Interviewer: An aspartate sits in a short loop between two strands of our target, excinuclease ABC subunit C from Candidatus Giovannonibacteria, possibly just one domain of it. A nanobody covers that loop and reaches across to a helical surface.

The target sequence is MYFVYVLQSQKDGIIHIGSTGNVEKRLLAHNAGKVSYTKHKKPWQLIYREEVRDKHRAFSLERFYKTPQGQSILKKKIESKSQA

The starting nanobody is EVQLQASGGGFVQPGGSLRLSCAASGYLSSSRVMGWFRQAPGKEREFVSAITGGSGATTYYADSVKGRFTISRDNSKNTVYLQMNSLRAEDTATYYCAPAFRWPGSSGFIPLNYWGQGTQVTVSS

Co-folded model of the target and the binder:
């Protein structure tokens, strides 16, 4: 079981998109400064997660969400979940 | 559903002041990055200001409002404010609040699209 997740920096509001088998553990790692790419913009808040069948599908979806077309779709998904 | 209620608009003379409020209903955390956006008739919605969450909140302003507008938040009330001073005719617009974020590769803040009426600010002599 894998997830695609979206974090938002509380320092400057920038979005980070990733994939993991354990969202809670991964968020803790980002906020502990253990991820060099994100450590300078901590703390991070989880704003979206999506369950994906396996890690290959999660990785492919993560890459898609990083494209302009994928970003538009992801924004709508975030909006829909916040309303639920 | 989540709704953001913007209030505090009105009619004011150039040079006047107004204070807008944004109260969140539903699921929004007081730690979310929040923004003010405005739209004048016939124009596209534009970014006004944003405030990050947490104890060391950082504020951002569009160049057109820097030095005149101040964004703040009261986490105990889950409310965001926009103090607007030295108002000008070009500040006339409907003002909206929304969760805001910066997308990688984007130069500015982008709102989530929440349905709300906004609050009208009209600056005229």
């Amino acid at each position: 079981m894998y997830f695609v997740y979206v974090l938002q920096s509380q320092k400057d509001g920038i979005i980070h998109i990733g994939s993991t088998g354990n969202v809670e553990k991964r968020l803790l790692a980002h906020n502990a400064g253990k991820v060099s790419y994100t450590k300078h913009k901590k703390p991070w808040q989880l704003i979206y997660r999506e369950e994906v069948r396996d890690k290959h599908r999660a990785f492919s979806l993560e890459r898609f969400y990083k494209t302009p077309q994928g970003q538009s779709i992801l924004k709508k998904k975030i909006e829909s979940k916040s309303q639920a | 559903e989540v709704q953001l209620q913007a209030s505090g608009g009105g009619f004011v003379q150039p040079g006047g002041s107004l204070r807008l409020s944004c109260a969140a209903s539903g699921y929004l955390s007081s730690s979310r990055v929040m923004g003010w956006f405005r739209q004048a008739p016939g124009k596209e919605r534009e970014f006004v200001s944003a405030i990050t969450g947490g104890s060391g909140a950082t504020t951002y302003y569009a160049d057109s409002v820097k030095g005149r507008f101040t964004i703040s938040r009261d986490n105990s009330k889950n409310t965001v404010y926009l103090q607007m001073n030295s108002l000008r005719a070009e500040d006339t617009a409907t003002y909206y609040c929304a969760p805001a974020f910066r997308w990688p590769g984007s130069s500015g803040f982008i709102p989530l699209n929440y349905w709300g009426q906004g609050t009208q600010v009209t600056v005229s002599s």

Numbering runs sequentially along each chain, without an antibody scheme. What kind of evidence do we have?

Designer: Every structure and every shift in binding comes from computation, not experiment. Each mutant is compared with the working design, the best so far.

Interviewer: What does serine in place of the binder's Arg102 do?

Designer: It scores below the starting design. This CDR3 arginine forms a salt bridge with the target's Asp12, hydrogen-bonds to its backbone and rests against Ile14. Serine keeps only the backbone pairing with Gly13 and Ile15. Arginine's reach and charge seem worth having, even near the target's positive Lys41.

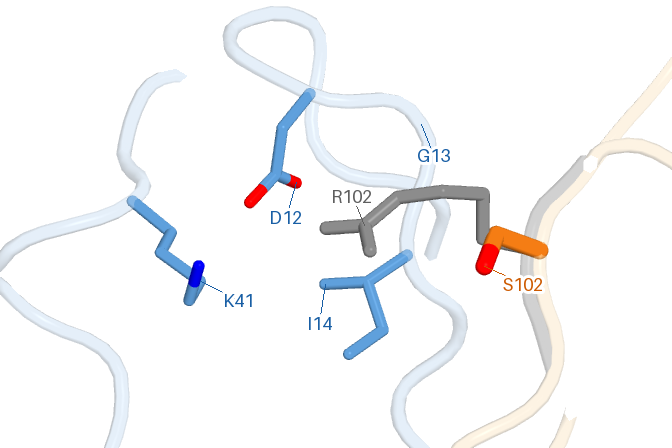
Serine in place of Arg102, with the old side chain gray, the new one orange, and the target's Asp12, Gly13, Ile14 and Lys41 blue. Each close-up shows one of several predicted models, with close polar atoms joined by dashes; a bond that most other predictions lack is treated as absent in the text.

Interviewer: And leucine in place of Thr52, in CDR2?

Designer: That is predicted to be harmful. Threonine hydrogen-bonds to the backbone of the target's Gln10 and touches Gln10 and Asp12. Leucine lies against Gln10 and Lys11, but its side chain cannot make that bond, which probably explains the drop.

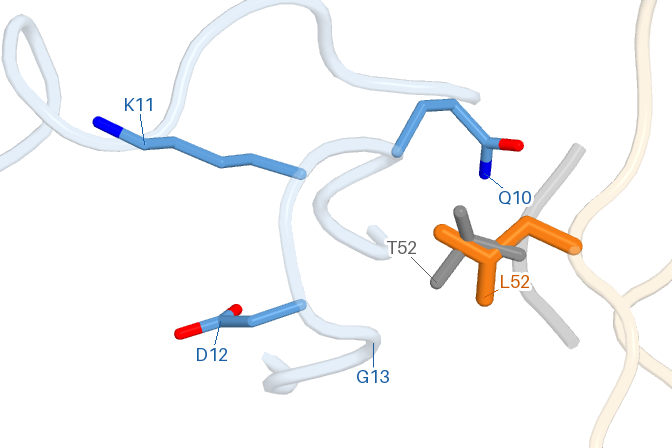
Leucine in place of Thr52, beside target residues Gln10, Lys11 and Asp12.

Interviewer: How about threonine in place of Tyr114, at the end of CDR3?

Designer: This mutant scores below the working design. Tyrosine hydrogen-bonds to the target's Ser82 and covers Ser82 and Gln83. Threonine holds no lasting contact, apparently being too short to reach.

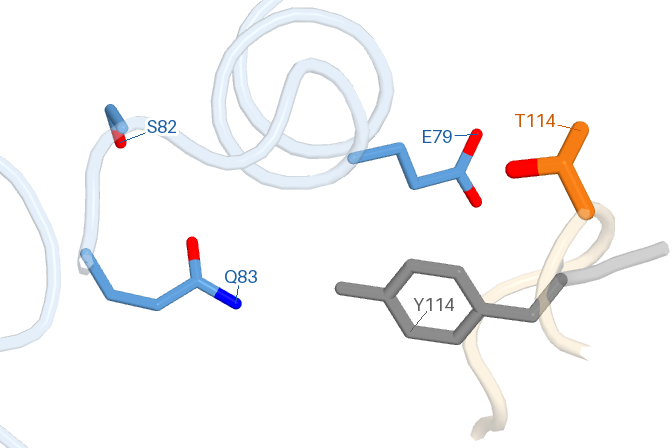
Threonine in place of Tyr114, near the target's Glu79, Ser82 and Gln83.

Interviewer: Next door, what about tyrosine in place of Asn113?

Designer: The prediction is that it does harm. The backbone hydrogen bond from this position to the target's Glu79 disappears, and the ring finds no stable partner. The binder's Tyr114 and Gly53 also lose hydrogen bonds. Since side chains affect backbone bonds indirectly, the bulkier residue may shift how the loop sits.

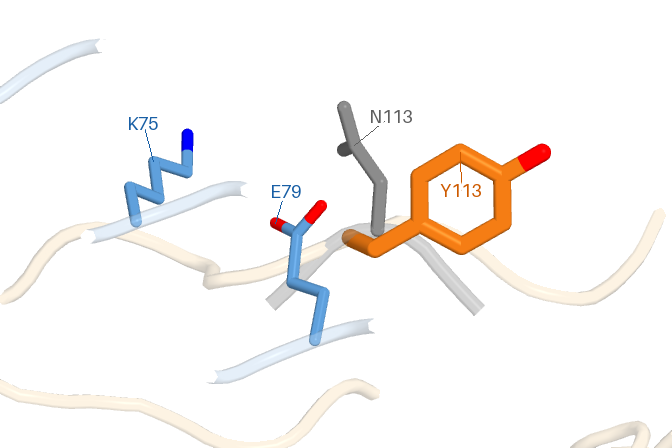
Tyrosine in place of Asn113, with the target's Lys75 and Glu79.

Interviewer: Suppose we have tyrosine in place of Trp103.

Designer: It is predicted to be harmless, scoring about level, and tryptophan stays. Tryptophan lies against the target's Ile15, Gln71 and Leu74. Tyrosine gives up Leu74 but adds a hydrogen bond to the Gln71 backbone. With other contacts coming and going nearby, the gains and losses seem to cancel.

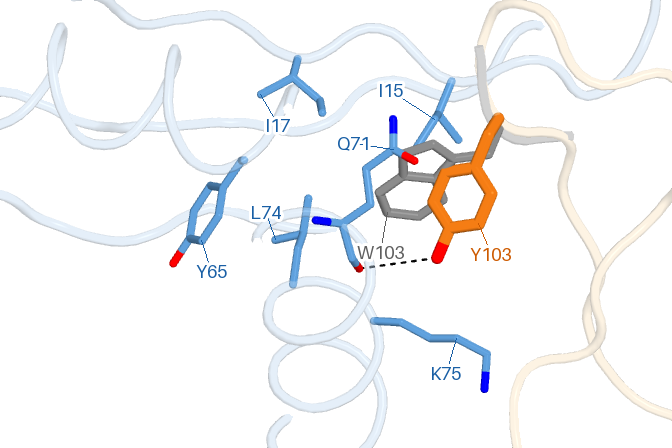
Tyrosine in place of Trp103, among target residues including Ile15, Gln71 and Leu74.

Interviewer: What happens with aspartate in place of Thr58, in CDR2?

Designer: It scores below the working design. Both residues only graze the target's Lys11, so the new charge gains no salt bridge. The binder's Thr52 loses its packing against Gln10, and Tyr60 against Asp12. The cost may be indirect, as contacts at position 58 don't explain it.

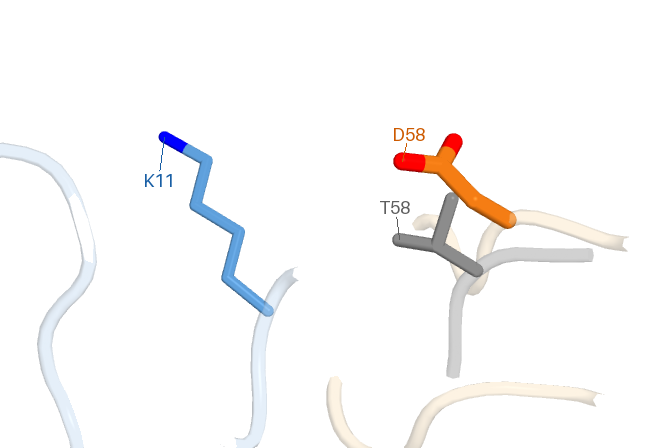
Aspartate in place of Thr58, near the target's Lys11.

Interviewer: And glutamine in place of Thr52?

Designer: That replacement is predicted to be harmful. Glutamine touches the target's Gln10 but, like leucine, misses the hydrogen bond to its backbone. Being polar is evidently not enough: threonine's short side chain seems to hold its hydroxyl at a suitable distance.

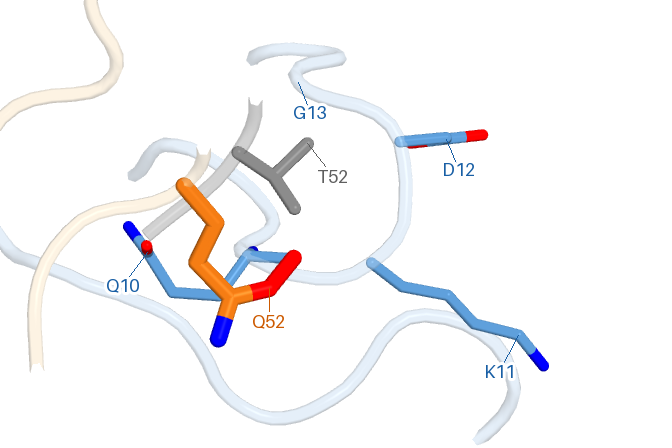
Glutamine in place of Thr52, alongside the target's Gln10, Lys11 and Asp12.

Interviewer: How does leucine in place of Tyr114 fare?

Designer: It scores above the working design and is carried forward. The hydrogen bond to the target's Ser82 goes, and leucine settles against Glu79 and Gln83. Those polar residues have hydrocarbon stems that a nonpolar side chain can cover. That fit may matter more than the bond, and leucine has reach that threonine lacks.

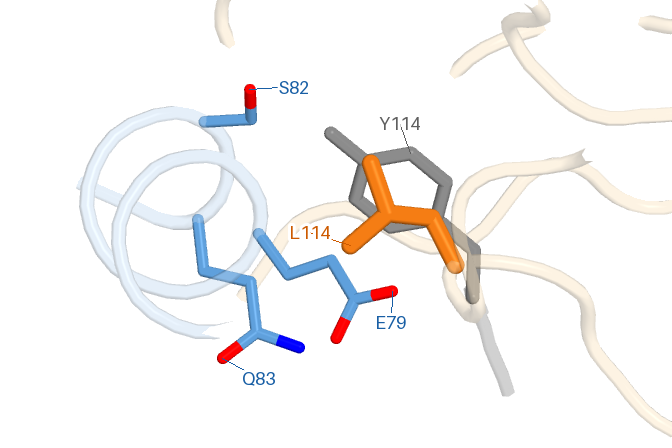
Leucine in place of Tyr114, with the target's Glu79, Ser82 and Gln83.

Interviewer: What about leucine in place of Val33, together with glutamate in place of Leu114?

Designer: The pair scores far below the working design. In CDR1, valine sits against the target's Gln8, whereas leucine only brushes Gln8, Asp12 and Gly13. Glutamate loses the contacts with Glu79 and Gln83, and Glu79 may repel it. The binder's Gly53 also loses its bond to Gln10. The blame cannot be divided between the replacements.

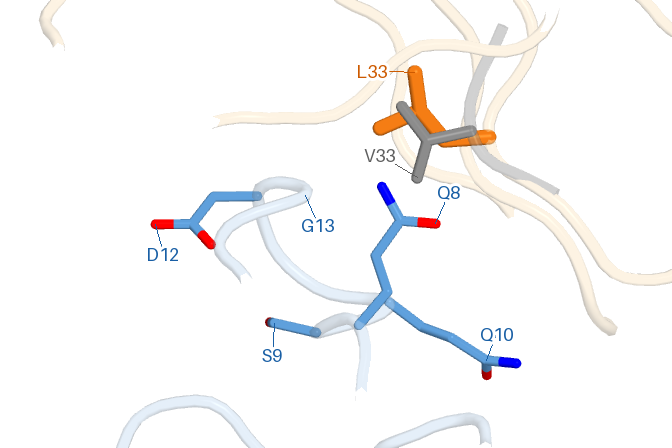
Leucine in place of Val33, near the target's Gln8, Asp12 and Gly13.

Interviewer: And valine in place of Leu112, in CDR3?

Designer: It is predicted to be very harmful. Leucine reaches the target's Ile78 and Glu79, but the shorter valine reaches only Glu79. The binder's Leu114 also slips from Glu79 and Gln83 onto Ser82. The hydrophobic contact with Ile78 probably anchors this stretch against the helix.

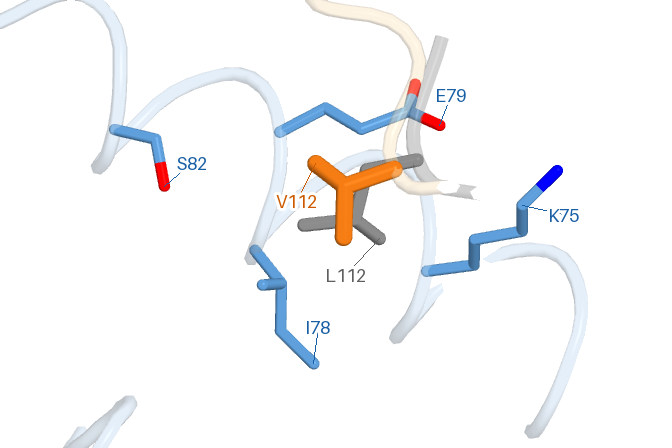
Valine in place of Leu112, facing target residues including Ile78 and Glu79.

Interviewer: What does lysine in place of Leu114 give?

Designer: A mutant that scores below the working design. Although the target's Glu79 offers an opposite charge, lysine makes no lasting contact. The binder's Leu112 and Asn113 lose their hold on Glu79 too. A flexible, charged side chain may prefer water to this surface.

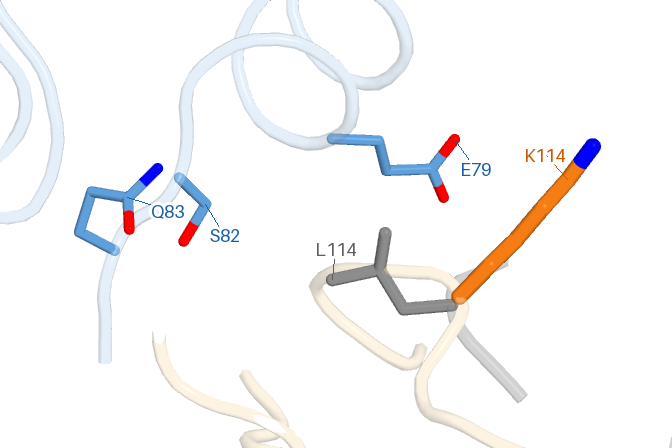
Lysine in place of Leu114, near the target's Glu79, Ser82 and Gln83.

Interviewer: How about glutamate in place of Arg102?

Designer: This one scores far below the working design. The complex cannot be modelled with confidence, so there are no new contacts to interpret. A negative charge where arginine pairs with the target's Asp12 plausibly turns attraction into repulsion.

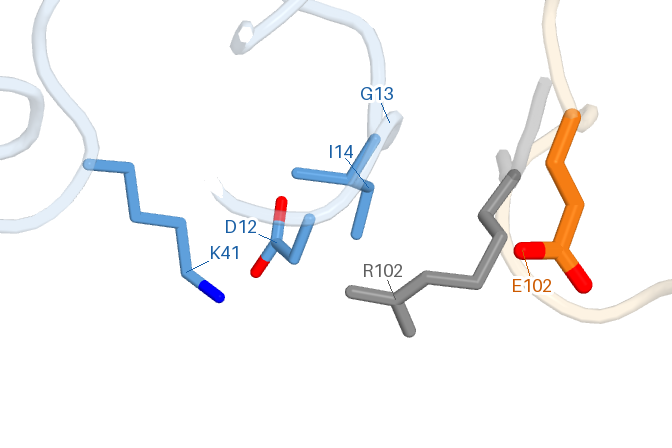
Glutamate in place of Arg102, with the target's Asp12, Gly13, Ile14 and Lys41.

Interviewer: And tyrosine in place of Arg102?

Designer: Substantial harm is predicted. Tyrosine keeps the backbone pairing with the target's Gly13 and Ile15 and still touches Ile14, but loses Asp12. The binder's Ser31, Gly53 and Tyr60 lose hydrogen bonds as well. Bulk apparently cannot stand in for the salt bridge, and a rigid ring may disturb the surroundings more than serine does.

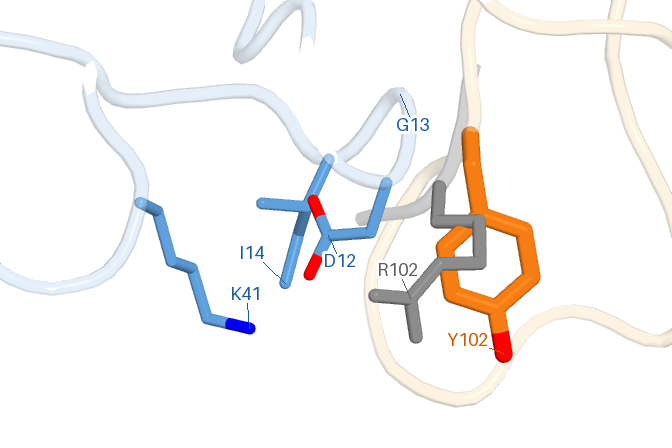
Tyrosine in place of Arg102, beside the target's Asp12, Gly13, Ile14 and Lys41.

Interviewer: What of threonine in place of Gly108, with valine in place of Ile110, both in CDR3?

Designer: Together they are predicted to be helpful, and both join the working design. Position 108 has no persistent target contact either way, and valine touches the target's Lys75 just as isoleucine does. Elsewhere, the binder's Phe101 gains contact with Lys75 and Asn113 with Glu79, while Trp103 leaves Leu74. Replacing glycine could stiffen the loop, but the contacts give no clear explanation, and neither replacement can be credited alone.

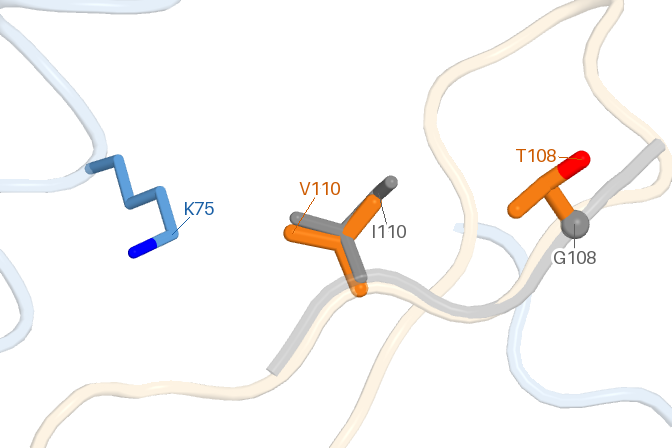
Threonine in place of Gly108 and valine in place of Ile110, with the target's Lys75.

Interviewer: What follows from histidine in place of Pro104?

Designer: It scores below the working design. Histidine gains a hydrogen bond to the target's Tyr37 but gives up proline's contact with Ile15. The binder's Arg102 comes away from Ile14, and Tyr60 from Lys11 and Asp12. Proline probably both covers a hydrophobic spot and shapes the loop.

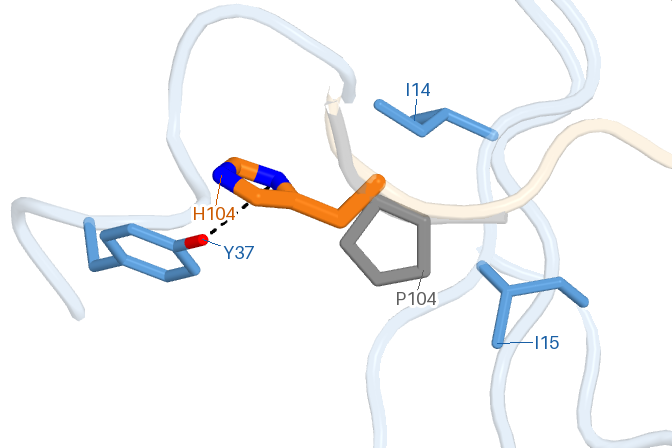
Histidine in place of Pro104, among the target's Ile14, Ile15 and Tyr37.

Interviewer: And tryptophan in place of Phe109?

Designer: The replacement is predicted to be helpful and is kept. Phenylalanine only skims the target's Asp12 and Gly13, while tryptophan lies against both. Glycine has no side chain, so its exposed backbone likely offers a good surface for the broader ring.

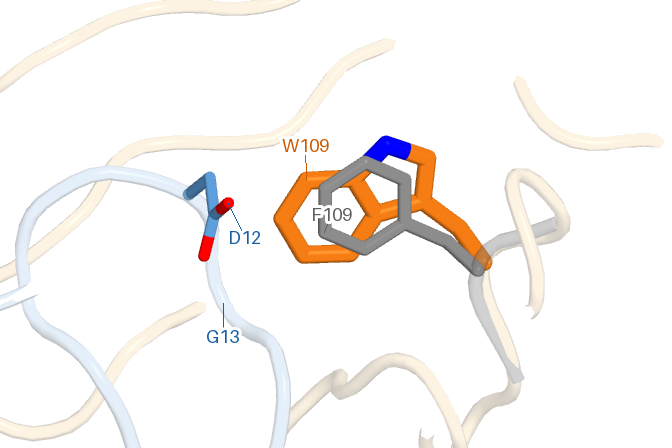
Tryptophan in place of Phe109, against the target's Asp12 and Gly13.

Interviewer: Which design comes out best overall?

Designer: The one carrying Thr108, Trp109, Val110 and Leu114. It scores far above the start, and its interface is predicted with confidence.

Its sequence is EVQLQASGGGFVQPGGSLRLSCAASGYLSSSRVMGWFRQAPGKEREFVSAITGGSGATTYYADSVKGRFTISRDNSKNTVYLQMNSLRAEDTATYYCAPAFRWPGSSTWVPLNLWGQGTQVTVSS

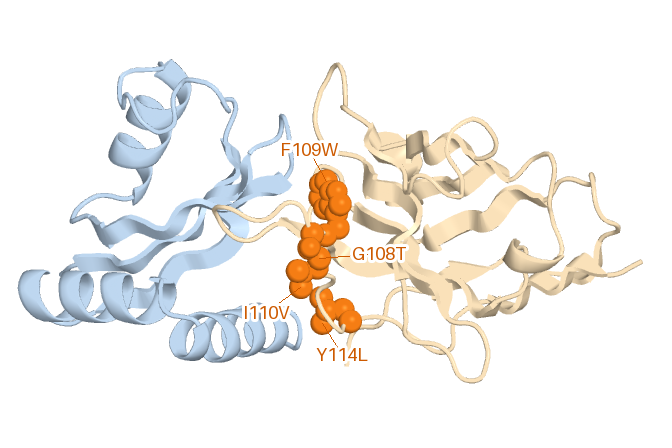
The whole final complex, with the target pale blue, the binder pale orange and the side chains that differ from the start as orange spheres.

Interviewer: So what does this target want from a binder?

Designer: Around the target's Asp12 loop, the predictions favor arginine at binder position 102 for the salt bridge, threonine at 52 for the Gln10 backbone, and tryptophan at 109 over Asp12 and Gly13. Beside the target's Ile15, they favor proline at 104 and accept tryptophan or tyrosine at 103. Along the helical surface, they favor leucine at 112 to reach Ile78, asparagine at 113 with its backbone bond to Glu79, and leucine at 114. Thr108 and Val110 are supported only as a pair.

They argue against removing or reversing the charge at 102, lengthening 52, shortening 112, putting tyrosine at 113, or making 114 short or charged. Charges at 58 and 114 that merely lie near an opposite charge bring no predicted benefit, and a new hydrogen bond at 104 does not make up for the close packing lost.